# Side-chain swaps in a minibinder against a Corallococcus type VI secretion protein

Target, a type VI secretion protein from Corallococcus: MNCRLRLRRRPLAICVLALTLTSCVSSGTGLKVQIRLRPDANDNSPVPLSLLLVYDQTVLEQLLAVGATQWFVGREQFLRDHAADVHEEFYELVPDQSLPEFRRYVPAHTAGGLVFVGYSAEGEHRYRFDPKRALQLEVRANHLCLTQPELQGDCHEP

Starting binder: MKKYKLVIYYYYPEDDGYDLRSYTYESKKLMTINEAKKVIKEEEKELKENGFVLFYARLRKEK

Structure prediction before any mutation:
Amino acid sequence: MNCRLRLRRRPLAICVLALTLTSCVSSGTGLKVQIRLRPDANDNSPVPLSLLLVYDQTVLEQLLAVGATQWFVGREQFLRDHAADVHEEFYELVPDQSLPEFRRYVPAHTAGGLVFVGYSAEGEHRYRFDPKRALQLEVRANHLCLTQPELQGDCHEP
Amino acid sequence: MKKYKLVIYYYYPEDDGYDLRSYTYESKKLMTINEAKKVIKEEEKELKENGFVLFYARLRKEK
């Protein structure tokens, strides 16, 4: 905690202290996340969910070819092999919950965001999001409704 | 006989914000999803009465 040392006043040194102040500034953003699960989420079954921030464009492109089933089978090994390239938060959620809004740090170099949901229903269940915009997830019976408030999108039932 | 564990994650207030903590809810009988939902509501009420905030709950199979 060296910021308190900035109380010294010198004419030209003020400009130097201003430069040192930039070292306390984070070079990223806060991602707001809201997650809500319907009572019948995953057909009233536990819901595996992975929230990913991907820091490498090549790794992101690789993951865009991976469905949720493949992800959850291989995630632990993948994360060991790519520890510096991905931040993963893994949840096994009980239906009928509304998590309090939370924030996650998003470095400026983040290449993309992904959500995998371990639905029993058929489908890729992989959802890409813009990590620089607020993220709203509604876990429905057999699909995820992913909404980012500034993007046009509607989660109609098929 | 397998038993499910329910793990409750919650925010504990501190001087400079909140700290994330967790505990395991032990059950002697197999817990269905509907039983877990009921327990989560009861635990959320008790946490709130003590000034805590439930974050989420997960169901884990006992080994």
């Amino acid at each position: 905690m060296n910021c308190r040392l900035r109380l010294r006043r010198r004419p030209l040194a003020i400009c130097v202290l201003a430069l040192t102040l930039t070292s306390c500034v984070s070079s990223g953003t806060g991602l707001k996340v809201q997650i809500r699960l319907r009572p019948d989420a995953n057909d009233n079954s536990p819901v595996p969910l992975s929230l990913l921030l991907v820091y490498d464009q090549t790794v992101l492109e690789q993951l865009l070819a991976v469905g949720a089933t493949q992800w959850f089978v291989g995630r632990e090994q993948f994360l060991r092999d790519h520890a510096a390239d991905v931040h993963e938060e893994f949840y096994e959620l009980v239906p009928d919950q509304s998590l309090p809004e939370f924030r996650r740090y998003v470095p400026a170099h983040t290449a993309g965001g992904l959500v995998f949901v371990g639905y029993s229903a058929e489908g890729e269940h992989r959802y890409r999001f813009d990590p620089k915009r607020a993220l709203q997830l509604e876990v429905r019976a057999n699909h995820l409704c992913l909404t980012q408030p500034e993007l046009q999108g509607d989660c109609h039932e098929p | 006989m397998k038993k499910y564990k329910l793990v409750i994650y919650y925010y504990y207030p501190e001087d400079d914000g909140y700290d994330l903590r967790s505990y395991t809810y032990e059950s002697k009988k197999l817990m269905t999803i509907n039983e877990a939902k009921k327990v989560i509501k009861e635990e959320e009420k008790e946490l709130k009465e003590n000034g805590f905030v439930l974050f989420y709950a997960r169901l884990r199979k006992e080994k």

Every structure and outcome here is a model's prediction, and none has been checked by experiment.

## Ala36Gly

Ala36Gly scores level with the starting binder, which remains the reference, the best design so far. Neither residue, in the binder's first helix, makes lasting contact with the target. The binder's Ile33 loses touch with target Pro95 at no evident cost.

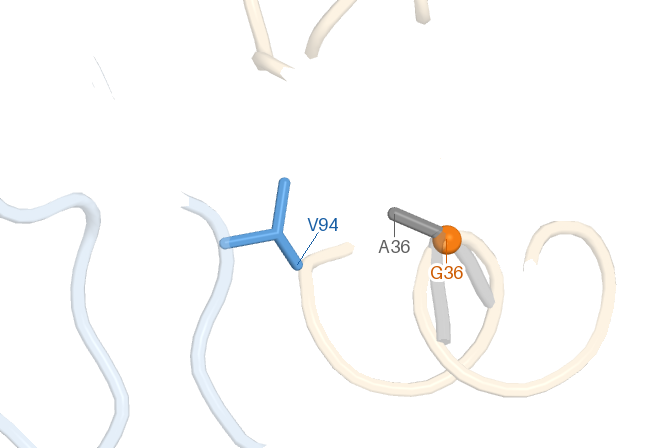
Ala36Gly near target Val94, with the old side chain gray, the new one orange and the target's residues blue. Only one of the repeated predictions is pictured each time, with dashes for its possible hydrogen bonds; a bond that most other predictions lack is treated as absent in the text.

## Tyr56Lys

Tyr56Lys is inferior by the score. In the reference, this tyrosine on the binder's third strand rests against target Tyr91, Leu93 and Leu99. The candidate cannot be placed reliably, perhaps because a charged side chain suits that hydrophobic patch poorly.

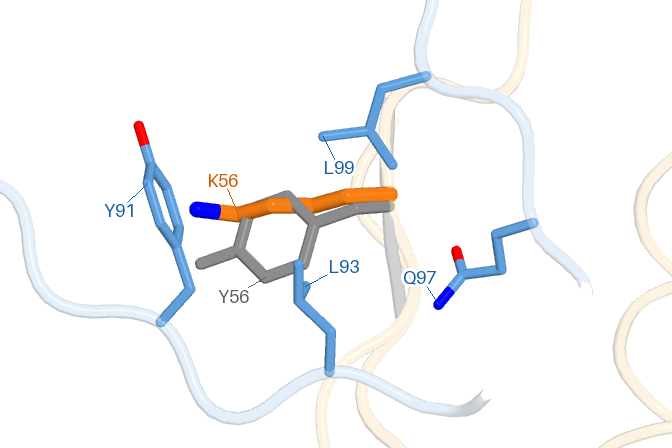
Tyr56Lys with target Tyr91, Leu93, Gln97 and Leu99.

## Phe55Tyr, Tyr56His and Leu59Met

These third-strand swaps together come out behind in the prediction. Tyr55 keeps target Phe102 and hydrogen-bonds to Arg104, but gives up Leu99 and Pro100. His56 retains the tyrosine's partners, while Met59 adds target Pro46 and a backbone hydrogen bond with Glu92 to its Val94 contact. Added polarity beside hydrophobic residues may outweigh the gains, though no swap can be blamed individually.

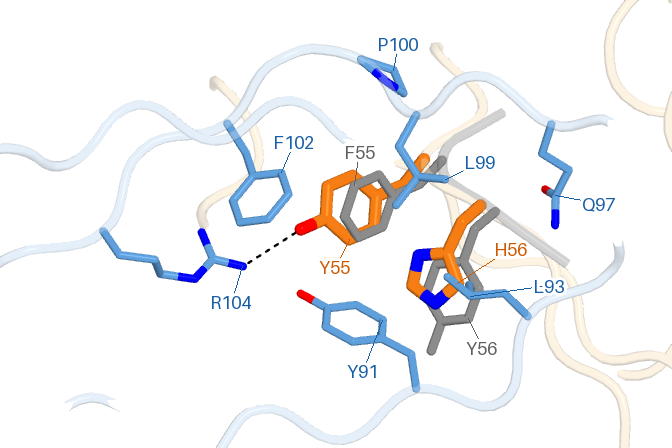
Phe55Tyr and Tyr56His with target Tyr91, Leu93, Leu99, Pro100, Phe102 and Arg104.

## Lys37Arg, Val53Ile and Phe55Tyr

This candidate scores below the reference. The original Lys37, on the binder's helix, hydrogen-bonds to target Asn44 and the Pro39 backbone and lies along Pro95 and Asp96. Arginine keeps the charge, but its broader tip may not fit there. With the binding mode now uncertain, the swaps beside target Pro100, at binder positions 53 and 55, could also be responsible.

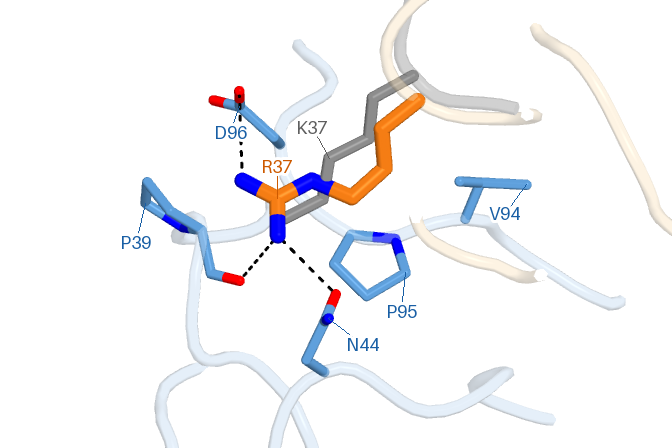
Lys37Arg with target Pro39, Asn44, Pro95 and Asp96.

## Arg58Lys

The prediction is essentially unmoved by Arg58Lys, and the reference stands. Both long, positive side chains reach from the binder's third strand to lie against target Glu92.

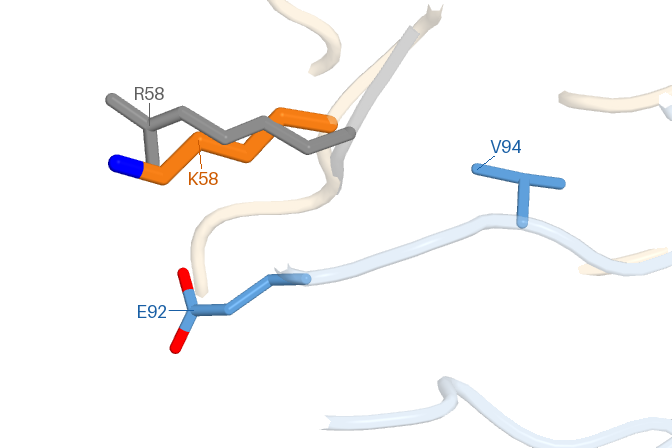
Arg58Lys with target Glu92 and Val94.

## Arg58Thr

Arg58Thr comes out ahead and becomes the reference. Where arginine leaned against target Glu92, threonine hydrogen-bonds to that residue's backbone. Positive charge seems dispensable here, and threonine's branched shape, which favors strands, may steady this part of the binder.

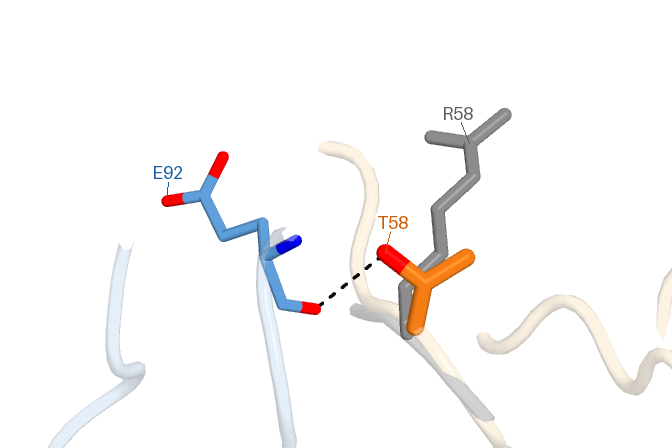
Arg58Thr with target Glu92, the old binder overlaid on the new pose.

## Ala57Thr

Ala57Thr is expected to hurt binding. This third-strand position keeps its backbone hydrogen bond to target Gln97 and gains another bond to the same residue, but the binder's Lys41 loses a salt bridge with target Asp96. The larger side chain may disturb a close fit.

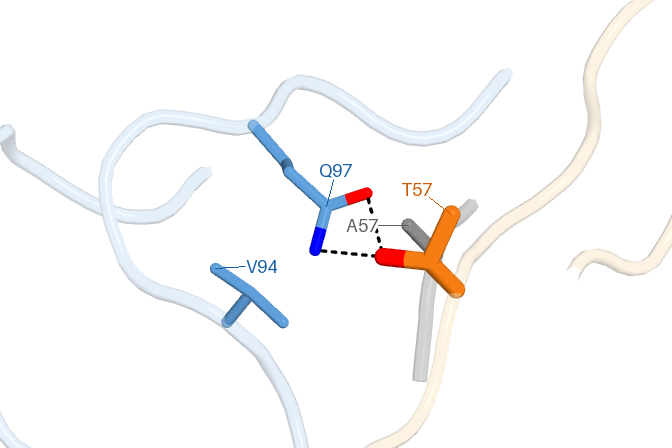
Ala57Thr with target Val94 and Gln97.

## Asp16Met, Ile33His and Ala57Gln

The combination scores far below the reference and yields no dependable placement. The binder's Asp16, in a loop, only grazed target Arg8, whereas Ile33 nestled against Asn44, Pro46 and Pro95, and Ala57 bonded to Gln97. A polar ring at 33 or extra bulk at 57 is a plausible cause, but the effects cannot be separated.

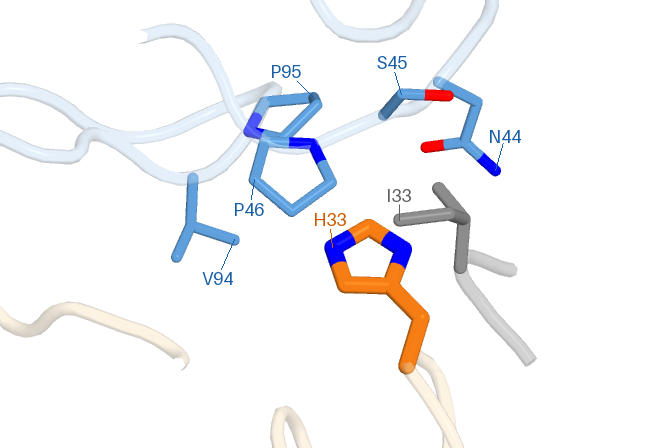
Ile33His with target Asn44, Ser45, Pro46 and Pro95.

## Tyr9Glu

Tyr9Glu is superior by the score and is carried forward. Neither residue, on the binder's first strand, engages the target consistently. The binder's Thr58 now rests against target Glu92 without the hydrogen bond to its backbone, so that bond appears optional. The contacts do not explain the gain.

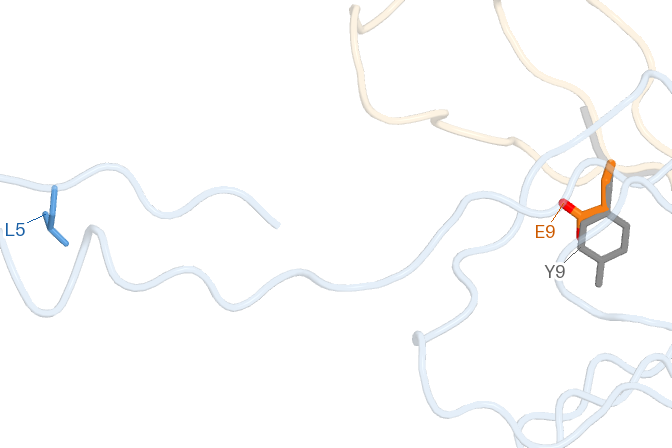
Tyr9Glu with target Leu5.

## Tyr4Trp, Lys37Tyr and Val53Leu

Together these swaps fall far behind in the prediction, and the model finds no convincing complex. The binder's Tyr4 had touched target Pro46, and Val53 had touched Pro100. Replacing Lys37 removes the amine that bonded to target Pro39 and Asn44, a likely liability, although the other enlarged side chains may contribute.

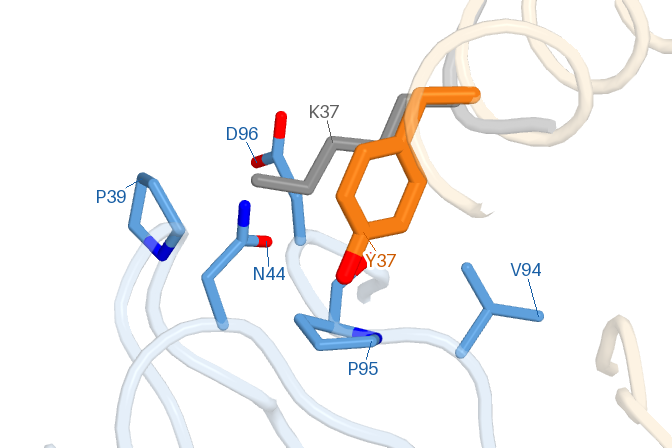
Lys37Tyr with target Pro39, Asn44, Pro95 and Asp96, the variant superimposed on the earlier design's pose.

## Asn34His, Thr58Asn and Leu59Phe

This candidate is markedly inferior by the score. On the binder's helix, His34 lacks the hydrogen bond that asparagine made to target Asn44. Asn58 adds contact with target Tyr91 and a bond to the Glu92 backbone, Phe59 extends to Glu92, and the binder's Lys61 gains a salt bridge there. The lost Asn44 bond may matter more than these additions, but it is not tested alone.

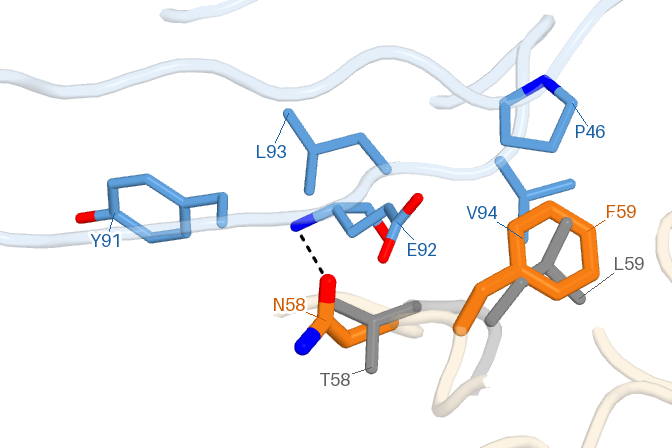
Leu59Phe and Thr58Asn with target Pro46, Tyr91, Glu92 and Val94.

## Thr58Leu

Thr58Leu is expected to hurt binding badly. Leucine still meets target Glu92, and the binder's Ile33 loses contact with target Ser45, which hardly explains so large a drop. Arginine, lysine and threonine all carry polar groups, so a wholly hydrophobic side chain may be ill suited beside this acid.

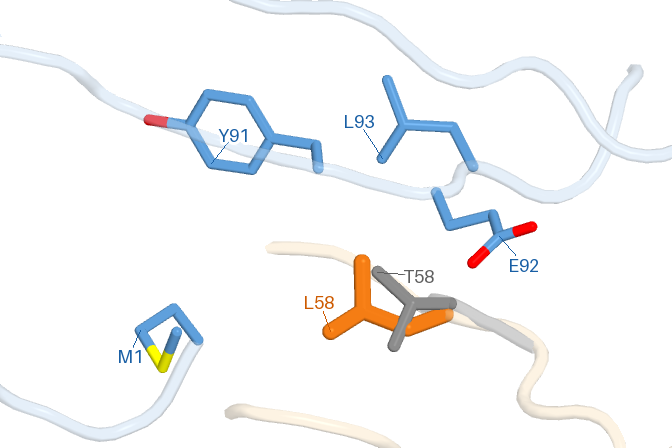
Thr58Leu with target Tyr91, Glu92 and Leu93, the old binder overlaid on the new pose.

## Asp19Val, Ile40Thr and Tyr56Leu

These swaps score above the reference, and all three are kept. The binder's loop position 19 has no regular target partner before or after. Thr40, on the helix, only brushes target Val94, which isoleucine lay against, and Leu56 holds target Tyr91 and Leu99 while releasing Leu93. Meanwhile the binder's Ala57 gains contact with Val94, and Ile33 with Pro95. Smaller side chains may let the surfaces settle closer, though the credit belongs to the set.

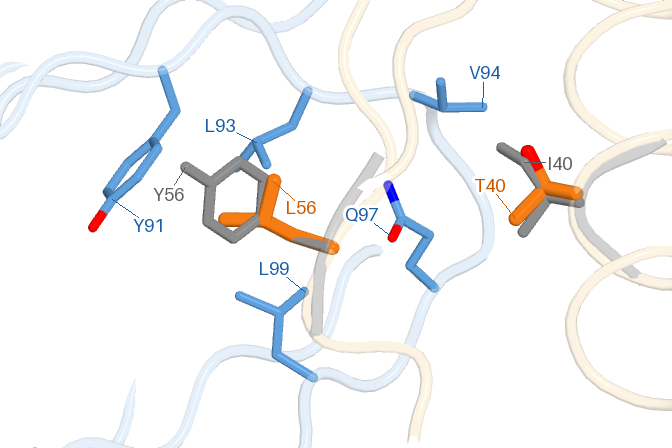
Tyr56Leu and Ile40Thr with target Tyr91, Leu93, Val94 and Leu99, the old binder superimposed on the new pose.

## Ile33Thr

With Ile33Thr, the design comes out behind. Threonine on the binder's helix still touches target Asn44, Ser45 and Pro95 but no longer reaches Pro46. Isoleucine's longer hydrocarbon side chain probably fits better between the prolines.

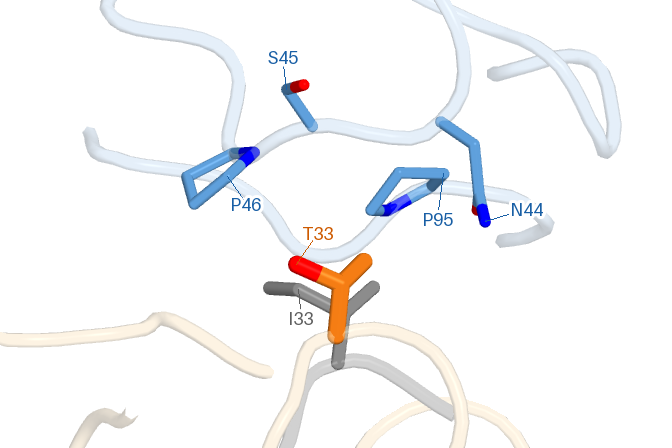
Ile33Thr with target Asn44, Ser45, Pro46 and Pro95.

## Arg21Phe, Phe55Met and Leu59Gly

The candidate scores well below the reference, and the binder shifts on the target. Its loop position 21 stays out of the interface. Met55 merely skims target Gln97, Leu99 and Pro100, where phenylalanine sat against Pro100 and Phe102. Gly59 preserves the backbone bond with target Glu92 but has no side chain to cover Pro46 and Val94. Losing hydrophobic contact at both sites probably accounts for the decline.

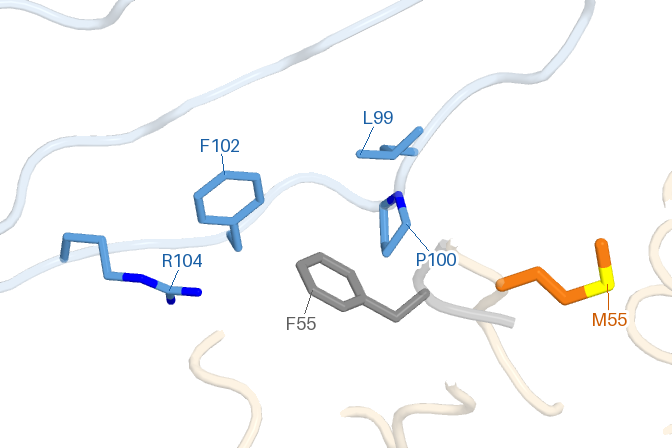
Phe55Met with target Leu99, Pro100, Phe102 and Arg104.

## Val53Glu

Val53Glu is inferior by the score. Glutamate on the binder's third strand still touches target Pro100, and Thr40 picks up contact with target Gln97. A carboxylate is presumably a poorer neighbor than valine for proline's nonpolar ring.

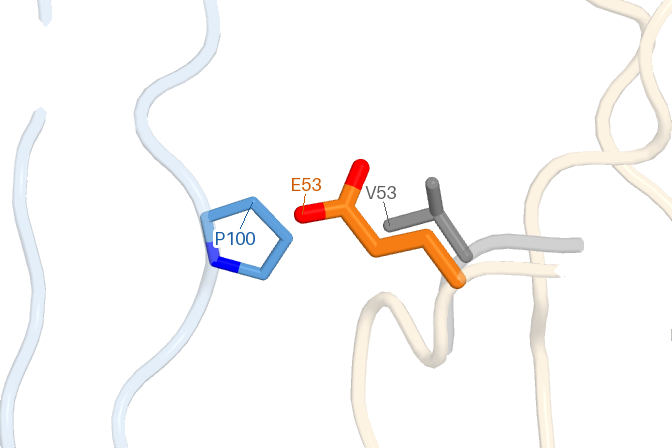
Val53Glu with target Pro100.

## The resulting design

The best design carries Tyr9Glu, Asp19Val, Ile40Thr, Tyr56Leu and Arg58Thr. It scores far above the starting binder, and its interface is predicted with confidence.

Final binder: MKKYKLVIEYYYPEDDGYVLRSYTYESKKLMTINEAKKVTKEEEKELKENGFVLFLATLRKEK

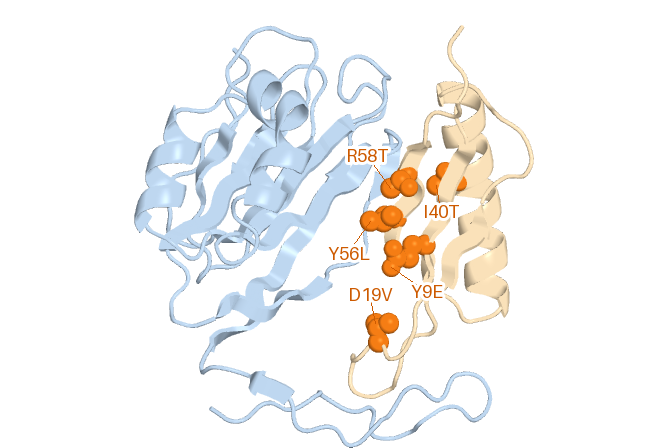
The final complex, with the target pale blue, the binder pale orange and the side chains that differ from the start as orange spheres.

## What the target wants

The predictions favor a binder strand that pairs with the target's backbone, Ala57 with Val94 and Leu59 with Glu92, and is lined with hydrophobic side chains. Val53 and Phe55 cover the target's Pro100 and Phe102, Leu56 meets Tyr91 and Leu99, and Leu59 covers Pro46 and Val94. Binder position 57 does best small, and 58 does best as threonine.

On the binder's helix, the predictions favor hydrophobic Ile33 between target Pro46 and Pro95, with Asn34 and Lys37 hydrogen-bonding to target Asn44 and Lys41 pairing with Asp96. Support for keeping 34, 37, 55 and 59 comes only from combined swaps, and 41 is never varied.

They disfavor glutamate at binder position 53, lysine at 56, threonine at 33 or 57, and leucine at 58. Extra contacts do not by themselves improve predicted binding, and matching each side chain's size and polarity to its patch appears to count for more.